Mutating a minibinder against an IrrE-like protein

The target is an IrrE N-terminal-like domain-containing protein from Lactobacillaceae.

Target sequence: MLFDTLSEALADIDSLQNYNLDQLIKHYGISFQYSSSLPNRVYGFSLPYTNTMFINSNTEYPERIKAHELIHCLVDDSANPLIESTYVSNTKIEGRADRGGFYLMIMDYLNLAGIESSQFNILKFCEQYHVPEKYVYTAGLVANQVLDISLDDDDFIAN

Starting binder sequence: MTEQYKKNLAWIRRKARESGKGEDLLRRVDAGEDLVEAEQSGTAELTEEQKERFVRIFFAAAIEFGLDVFVR

Predicted structure:
Amino acid sequence: MLFDTLSEALADIDSLQNYNLDQLIKHYGISFQYSSSLPNRVYGFSLPYTNTMFINSNTEYPERIKAHELIHCLVDDSANPLIESTYVSNTKIEGRADRGGFYLMIMDYLNLAGIESSQFNILKFCEQYHVPEKYVYTAGLVANQVLDISLDDDDFIAN
Amino acid sequence: MTEQYKKNLAWIRRKARESGKGEDLLRRVDAGEDLVEAEQSGTAELTEEQKERFVRIFFAAAIEFGLDVFVR
Repeated sequence: MLFDTLSEALADIDSLQNYNLDQLIKHYGISFQYSSSLPNRVYGFSLPYTNTMFINSNTEYPERIKAHELIHCLVDDSANPLIESTYVSNTKIEGRADRGGFYLMIMDYLNLAGIESSQFNILKFCEQYHVPEKYVYTAGLVANQVLDISLDDDDFIAN
Repeated sequence: MTEQYKKNLAWIRRKARESGKGEDLLRRVDAGEDLVEAEQSGTAELTEEQKERFVRIFFAAAIEFGLDVFVR
């Protein structure tokens, strides 16, 4: 854990003006490794207390999972490992990681496309970043909060 | 890389002590610490197979200690 809140972590990333996940991982000194030794249904896991994250080598389009695990390393003070799998997670900790991960991907999309936030299209974003259908609503909520209003930790946590 | 593995192994040992669980993991931690010391002393290099063994140890620890806390 490097930051006390998601808002602090995102503000620090915003100050870098760089949303490339591999560059962020290197910048924050996070240990990252692909592995072929994970069960096929486990997409990845993180050890936030030691700033370590793993992604399953068989994960197709791993950017969402990579963003998700990066958020765990930045803001979760958990003394316990966090696992991303095919199972649906109902925990608020996983919801925060999903929302923070979408923030990073949306900002990366805007920067790469060279467009203003008013030109953002949620469906084009989800197609380009391979967002699973079950997460499109969550991505849309994050986009509305990020692009239409100032960042607010309460909005990210409550949503 | 091996410094990070060392930190992770130390965490597993601490969690096992705190919870009274994970005795089987401690034997694997001991073997892992020997590999880290050999790599850091320059007497051996970790193979890709050995790196995957570390991941299996860390994932087993994630199963043993991680899910119980967040489910509760």

Nothing here rests on a binding experiment; every structure and outcome is a prediction.

What does F59H do to the starting binder, whose F59, in helix 3, rests against target L38, P39, V42, F45 and I83?

Result: The mutation is predicted to be deleterious. The binder shifts, and H59 hydrogen-bonds to target S35 and touches F45 and F54. A smaller, more polar ring probably covers the original hydrophobic patch poorly.

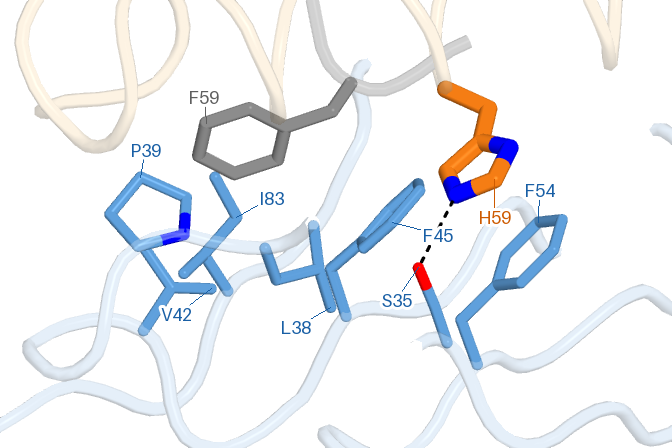
F59H with the old side chain in gray, the new one in orange and target residues, including S35, L38, V42 and F45, in blue. Here and below, any dashes link polar atoms that lie close in one sampled model; a bond that most other predictions lack is treated as absent in the text.

Binder A62, a turn further along, touches target F45 and P81. How does A62L fare?

Result: A much weaker binder is expected, and it cannot be placed reliably on the target. Leucine may need more room than exists where the helix approaches target F45.

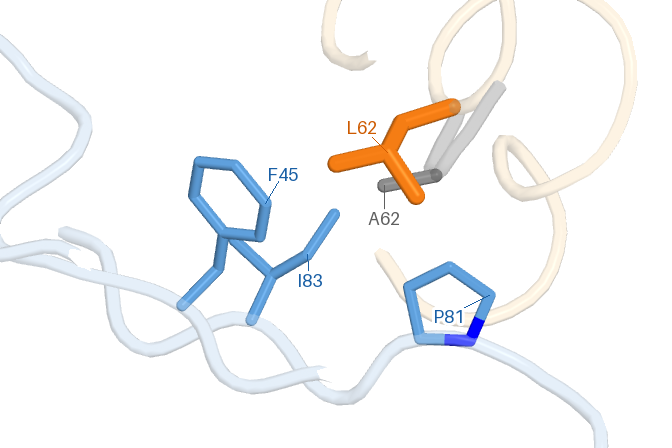
A62L beside target F45, P81 and I83.

What happens with F58S, F59L and F65L together? Binder F58 lies against target F45, L47 and F54, binder F59 covers the neighboring hydrophobic patch, and binder F65 only grazes target N80.

Result: The combination is predicted to be strongly deleterious, leaving no dependable bound structure. Losing two aromatic rings from the middle of the interface is a plausible cause, though the mutations are not separated here.

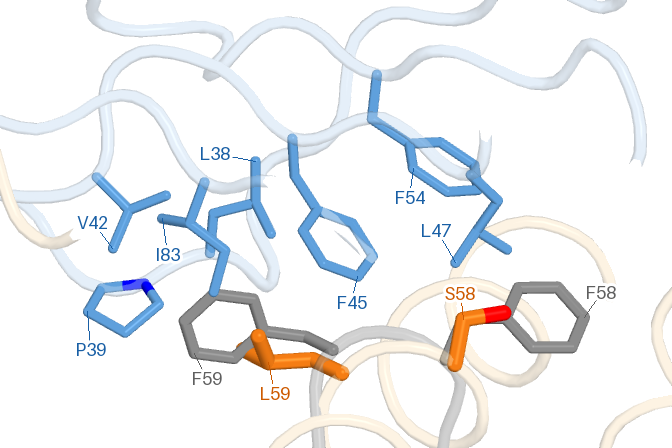
F58S and F59L among target L38, V42, F45, L47 and F54.

How does A62V, another replacement for the alanine next to target F45 and P81, compare with the starting binder?

Result: This variant is expected to be a far weaker binder, and its placement is uncertain. Since both valine and leucine fare badly, the position appears to need a very small side chain; valine also suits helices less well than alanine.

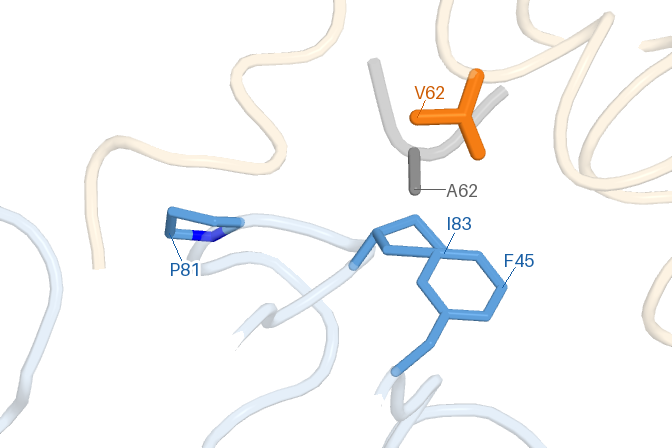
A62V beside target F45, P81 and I83.

What follows from F59Y, which adds a hydroxyl to the ring touching target L38, P39, V42, F45 and I83?

Result: F59Y is predicted to be beneficial, and this variant becomes the running best. Y59 keeps all those contacts except I83, suggesting that the patch suits a large aromatic ring and has room for a polar tip. In this model binder F70, formerly against target N80, lies along the target strand at Y43 and G44.

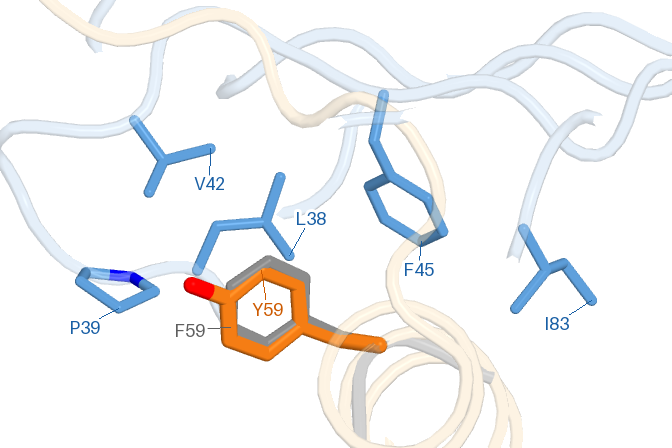
F59Y with target L38, P39, V42, F45 and I83.

What do E52L, F70E and R72W do to the running best? Binder E52 hydrogen-bonds to target S35, S37 and the S36 and S37 backbone. Binder F70 pairs its backbone with target Y43 and G44 and touches Y43, I65 and H68, while binder R72 pairs with the target R41 backbone and touches Y43.

Result: Predicted binding is much weaker, and no trustworthy arrangement emerges. Leucine cannot accept the serines' hydrogen bonds, and glutamate puts a charge where a ring was nestled; either could contribute, as could the bulky tryptophan.

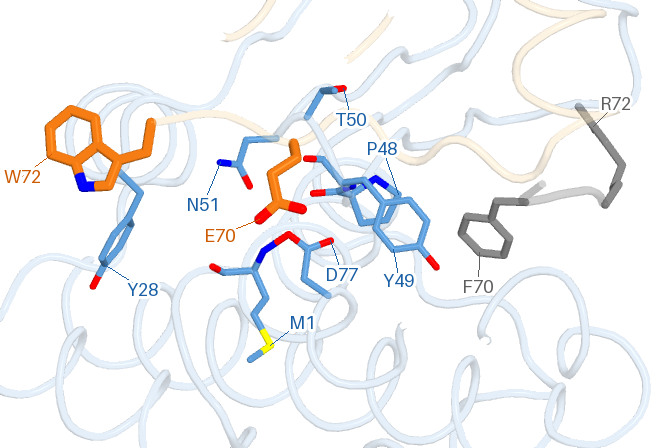
F70E and R72W, with the variant overlaid on the earlier design's pose, and target Y28, P48, Y49, T50 and D77.

Binder K7 brushes target T50, binder V55 meets target S35 and F54, and binder A62 meets target F45. What is the effect of K7P, V55G and A62E?

Result: Together they are predicted to be highly deleterious, and the contacts cannot be read with confidence. Proline and glycine both tend to destabilize helices, and glutamate probably crowds position 62.

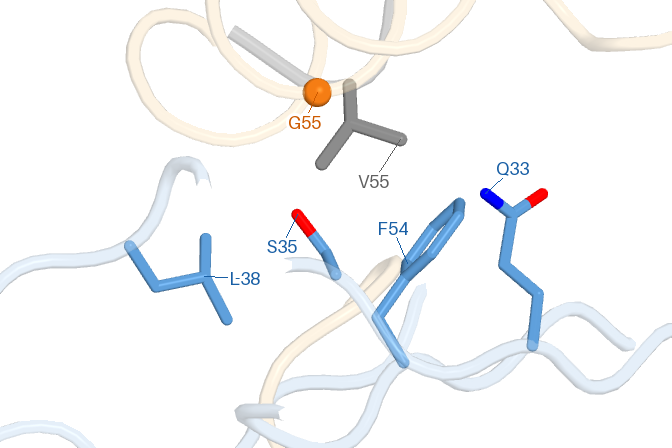
V55G, overlaid on the earlier design's pose, with target Q33, S35, L38 and F54.

What about F58P, Y59L and D68H? Binder F58 contacts target F45, L47 and F54, binder Y59 contacts target L38, P39, V42 and F45, and binder D68 sits in a loop against the like-charged target E94.

Result: The variant is expected to be a weaker binder. It shifts position, with P58 losing target L47, L59 losing target L38 and binder E52 losing some serine hydrogen bonds. Binder H68 still touches target E94. Any relief of charge repulsion seems outweighed by the missing rings and a proline within the helix.

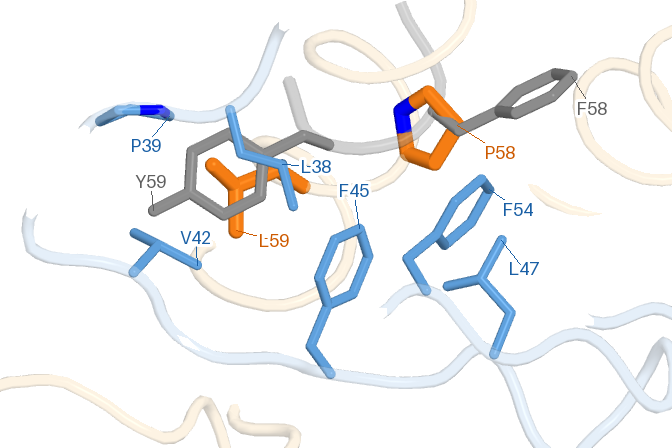
F58P and Y59L with target L38, P39, V42, F45, L47 and F54.

Binder F65, in helix 3, makes no consistent target contact in the running best. What does F65L do alone?

Result: It is predicted to be deleterious. L65 has no regular partner either, but the binder moves, bringing its W11 against target N80 and its K51 against target Q33. The contacts do not explain the loss; F65 may help support the binder's own shape.

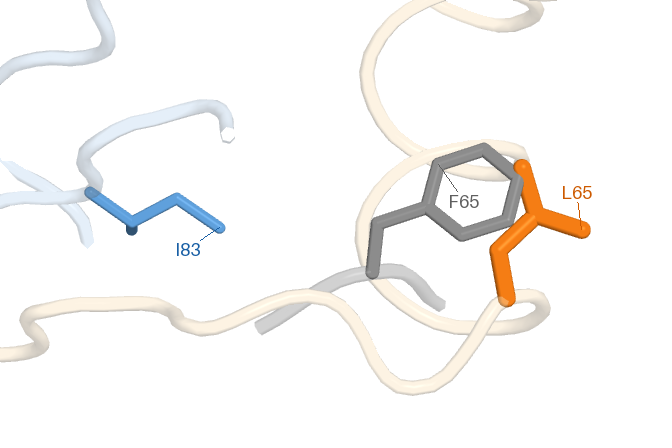
F65L shown with target I83.

How do N8S, Y59M and F70V fare? Binder N8, in helix 1, hydrogen-bonds to target T50 and T52 and touches L47. Binder Y59 covers the patch around target V42, and binder F70 meets target Y43, G44, I65 and H68.

Result: A far weaker binder is expected, with no reliable model of the complex. Serine may be too short to bridge the threonines, and two broad aromatic surfaces disappear at the same time.

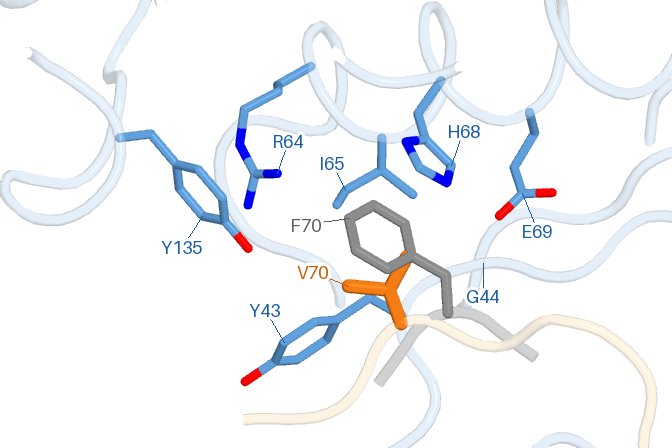
F70V with target Y43, G44, I65 and H68.

What does S19I do, at a helix 1 serine that has no lasting contact with the target?

Result: The mutation is predicted to be neutral and is not kept. I19 just brushes target L82, probably burying too little surface to matter.

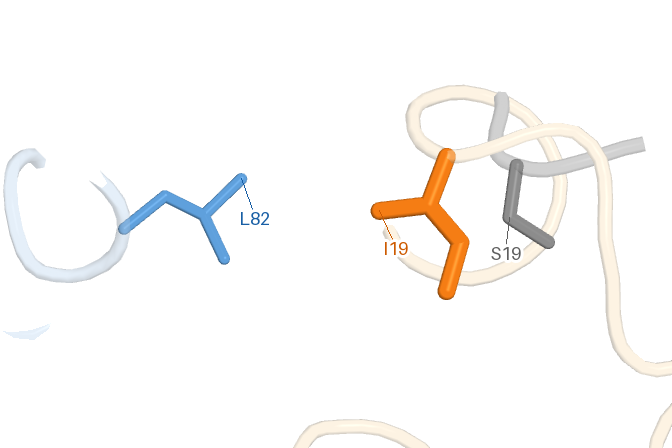
S19I shown with target L82.

Binder E52 hydrogen-bonds to the target's run of serines, S35 to S37. What happens with E52V?

Result: This single mutation is predicted to be strongly deleterious, and the binding position becomes uncertain. A short, nonpolar side chain cannot make those bonds, which likely anchor this end of helix 3.

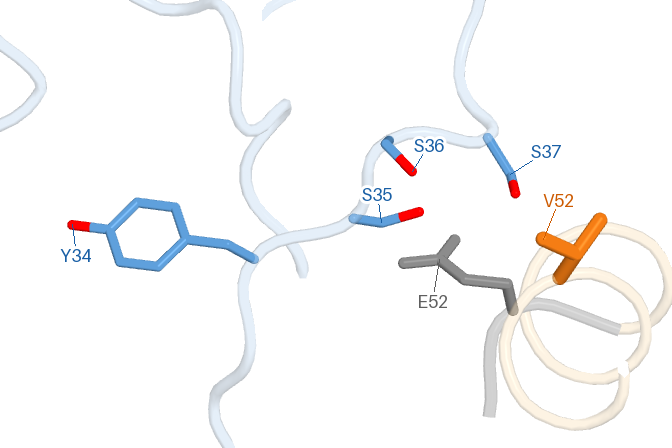
E52V, overlaid on the earlier design's pose, with target Y34, S35, S36 and S37.

What comes of Y5F, F65Y and V71I? Binder Y5 hydrogen-bonds to target Q33, binder F65 has no regular target partner, and binder V71 leans on target V42.

Result: Although each mutation is conservative, the variant is expected to bind much more weakly and cannot be positioned with confidence. The lost hydroxyl at position 5 or the added bulk at 65 or 71 could be responsible.

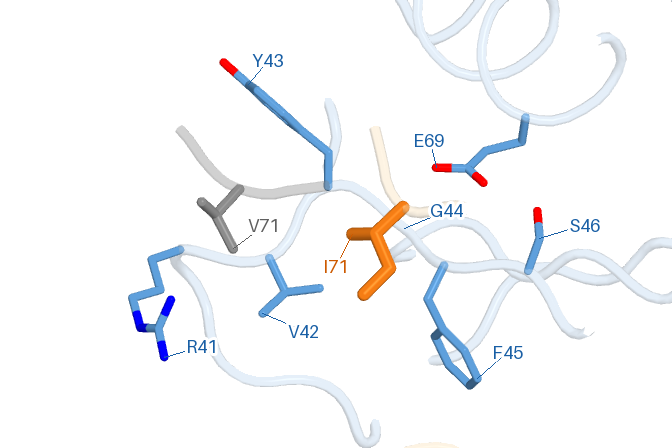
V71I, overlaid on the earlier design's pose, with target R41, V42, Y43 and F45.

How do V55I, R56M and D68H change the running best? Binder V55 touches target S35 and F54, binder R56 hydrogen-bonds to target S37, and binder D68 lies close to the acidic target E94.

Result: The variant is expected to be a stronger binder and becomes the running best, adding all three mutations to F59Y. I55 also reaches target F45, M56 trades the hydrogen bond for contact with target L38 while staying against S37, and binder H68 hydrogen-bonds to target E94 and touches the target's own H68. Fuller hydrophobic packing and removal of a charge repulsion may both help, but no mutation can be credited alone.

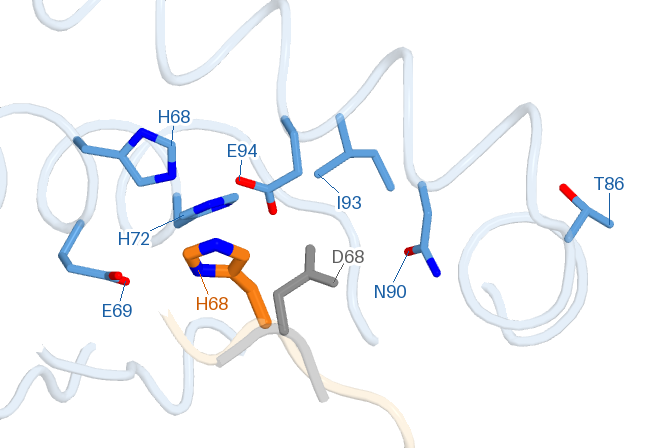
Binder mutation D68H with target H68, E69, H72 and E94.

Binder F58 sits against target F45, L47 and F54. What is the effect of F58M?

Result: It is predicted to be highly deleterious. M58 touches the same residues, but the salt bridge from binder K15 to target E84 and the hydrogen bond from binder H68 to target E94 are among the contacts lost elsewhere. A rigid, flat ring may seat the helix in a way that flexible methionine cannot.

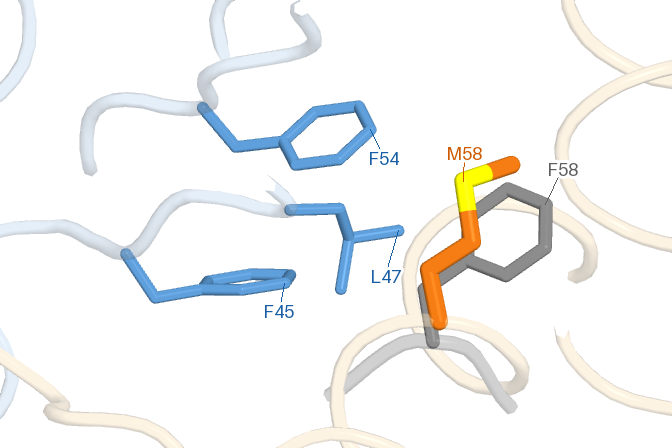
F58M with target F45, L47 and F54.

What do R14Y, K15M and L67F do? Binder R14 has no consistent target contact, binder K15 forms the salt bridge with target E84, and binder L67 touches target L47.

Result: A weaker binder is expected. Y14 finds no regular partner, M15 rests on target P81, and F67 only skims target S46. Losing the salt bridge, the leucine contact or both is a likely cause.

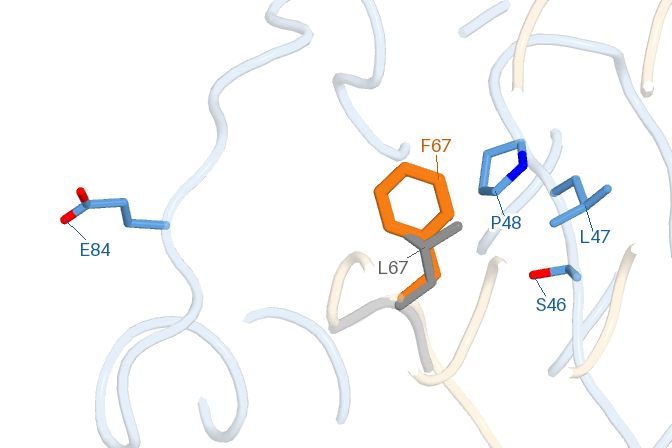
L67F with target S46, L47, P48 and E84.

What happens with Y5S, N8V and I55V? Binder Y5 hydrogen-bonds to target Q33, binder N8 bonds to target T50 and T52, and binder I55 meets target S35, F45 and F54.

Result: The set is predicted to be strongly deleterious, with no dependable bound arrangement. Earlier running bests tolerate valine at 55, so suspicion falls mainly on the loss of helix 1's hydrogen-bonding groups, though the reversion may contribute.

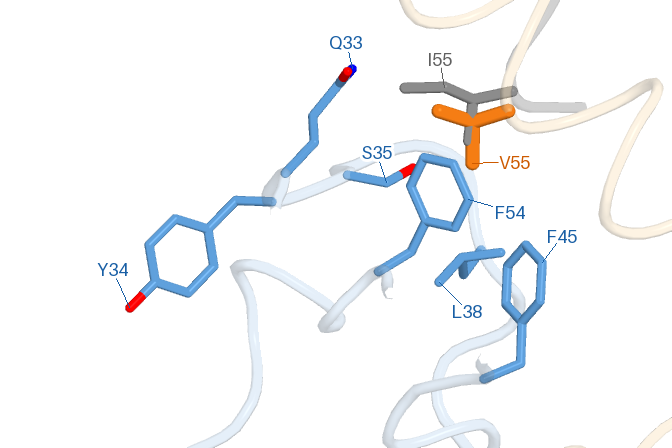
I55V with target S35, L38, F45 and F54.

How does I55L fare, replacing the isoleucine against target S35, F45 and F54 with its isomer?

Result: The variant is expected to be a much weaker binder. L55 keeps target S35 and F54 but exchanges F45 for L38. Binder E52 loses part of its hold on target S37, and binder K15 loses its salt bridge. The site seems to prefer branching close to the backbone, as in valine and isoleucine.

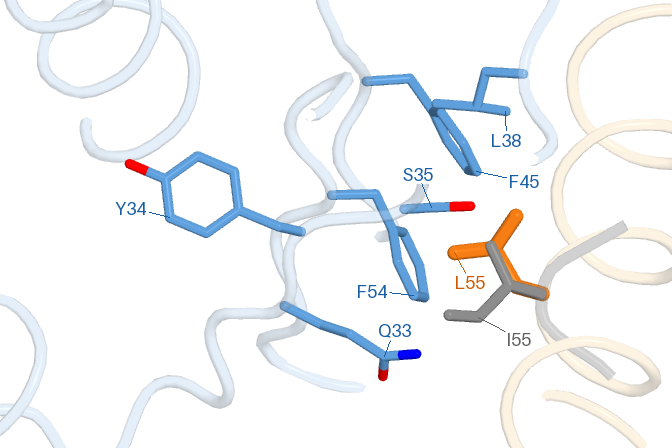
I55L with target S35, L38, F45 and F54.

The best design overall carries V55I, R56M, F59Y and D68H, and is expected to be a far stronger binder than the start, with a confidently modelled interface.

Final binder sequence: MTEQYKKNLAWIRRKARESGKGEDLLRRVDAGEDLVEAEQSGTAELTEEQKERFIMIFYAAAIEFGLHVFVR

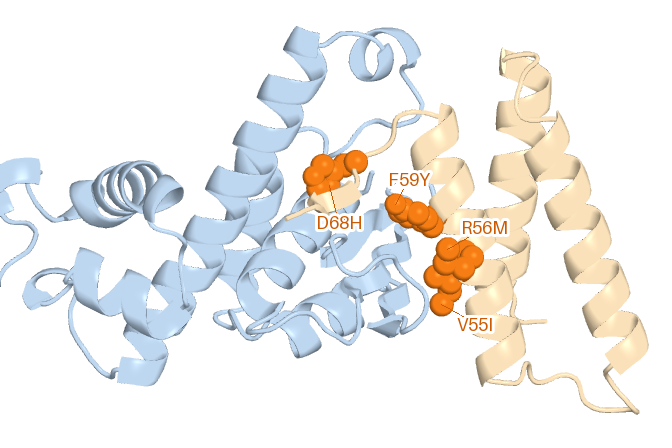
The final complex, with the target in pale blue, the binder in pale orange and side chains that differ from the start as orange spheres.

Against this target, the predictions favor a helix that fits closely over the hydrophobic surface around target F45. On the binder, that means isoleucine or valine at 55, phenylalanine at 58, a large aromatic at 59, with tyrosine the best tried, and a small alanine at 62. Methionine at 56 and histidine at 68, facing target L38 and E94 respectively, are favored as a set with isoleucine at 55.

Polar contacts surround this core. The best supported joins binder E52 to target S35 through S37. Evidence from combined mutations also suggests keeping binder Y5 and N8 for target Q33, T50 and T52, binder K15 for target E84, and aromatic binder F70 in the strand that pairs with target Y43 and G44. The predictions disfavor bulk at binder position 62, a nonpolar residue at 52, leucine at 55, histidine at 59, and loss of the ring at 58 or even at 65, which makes no consistent target contact.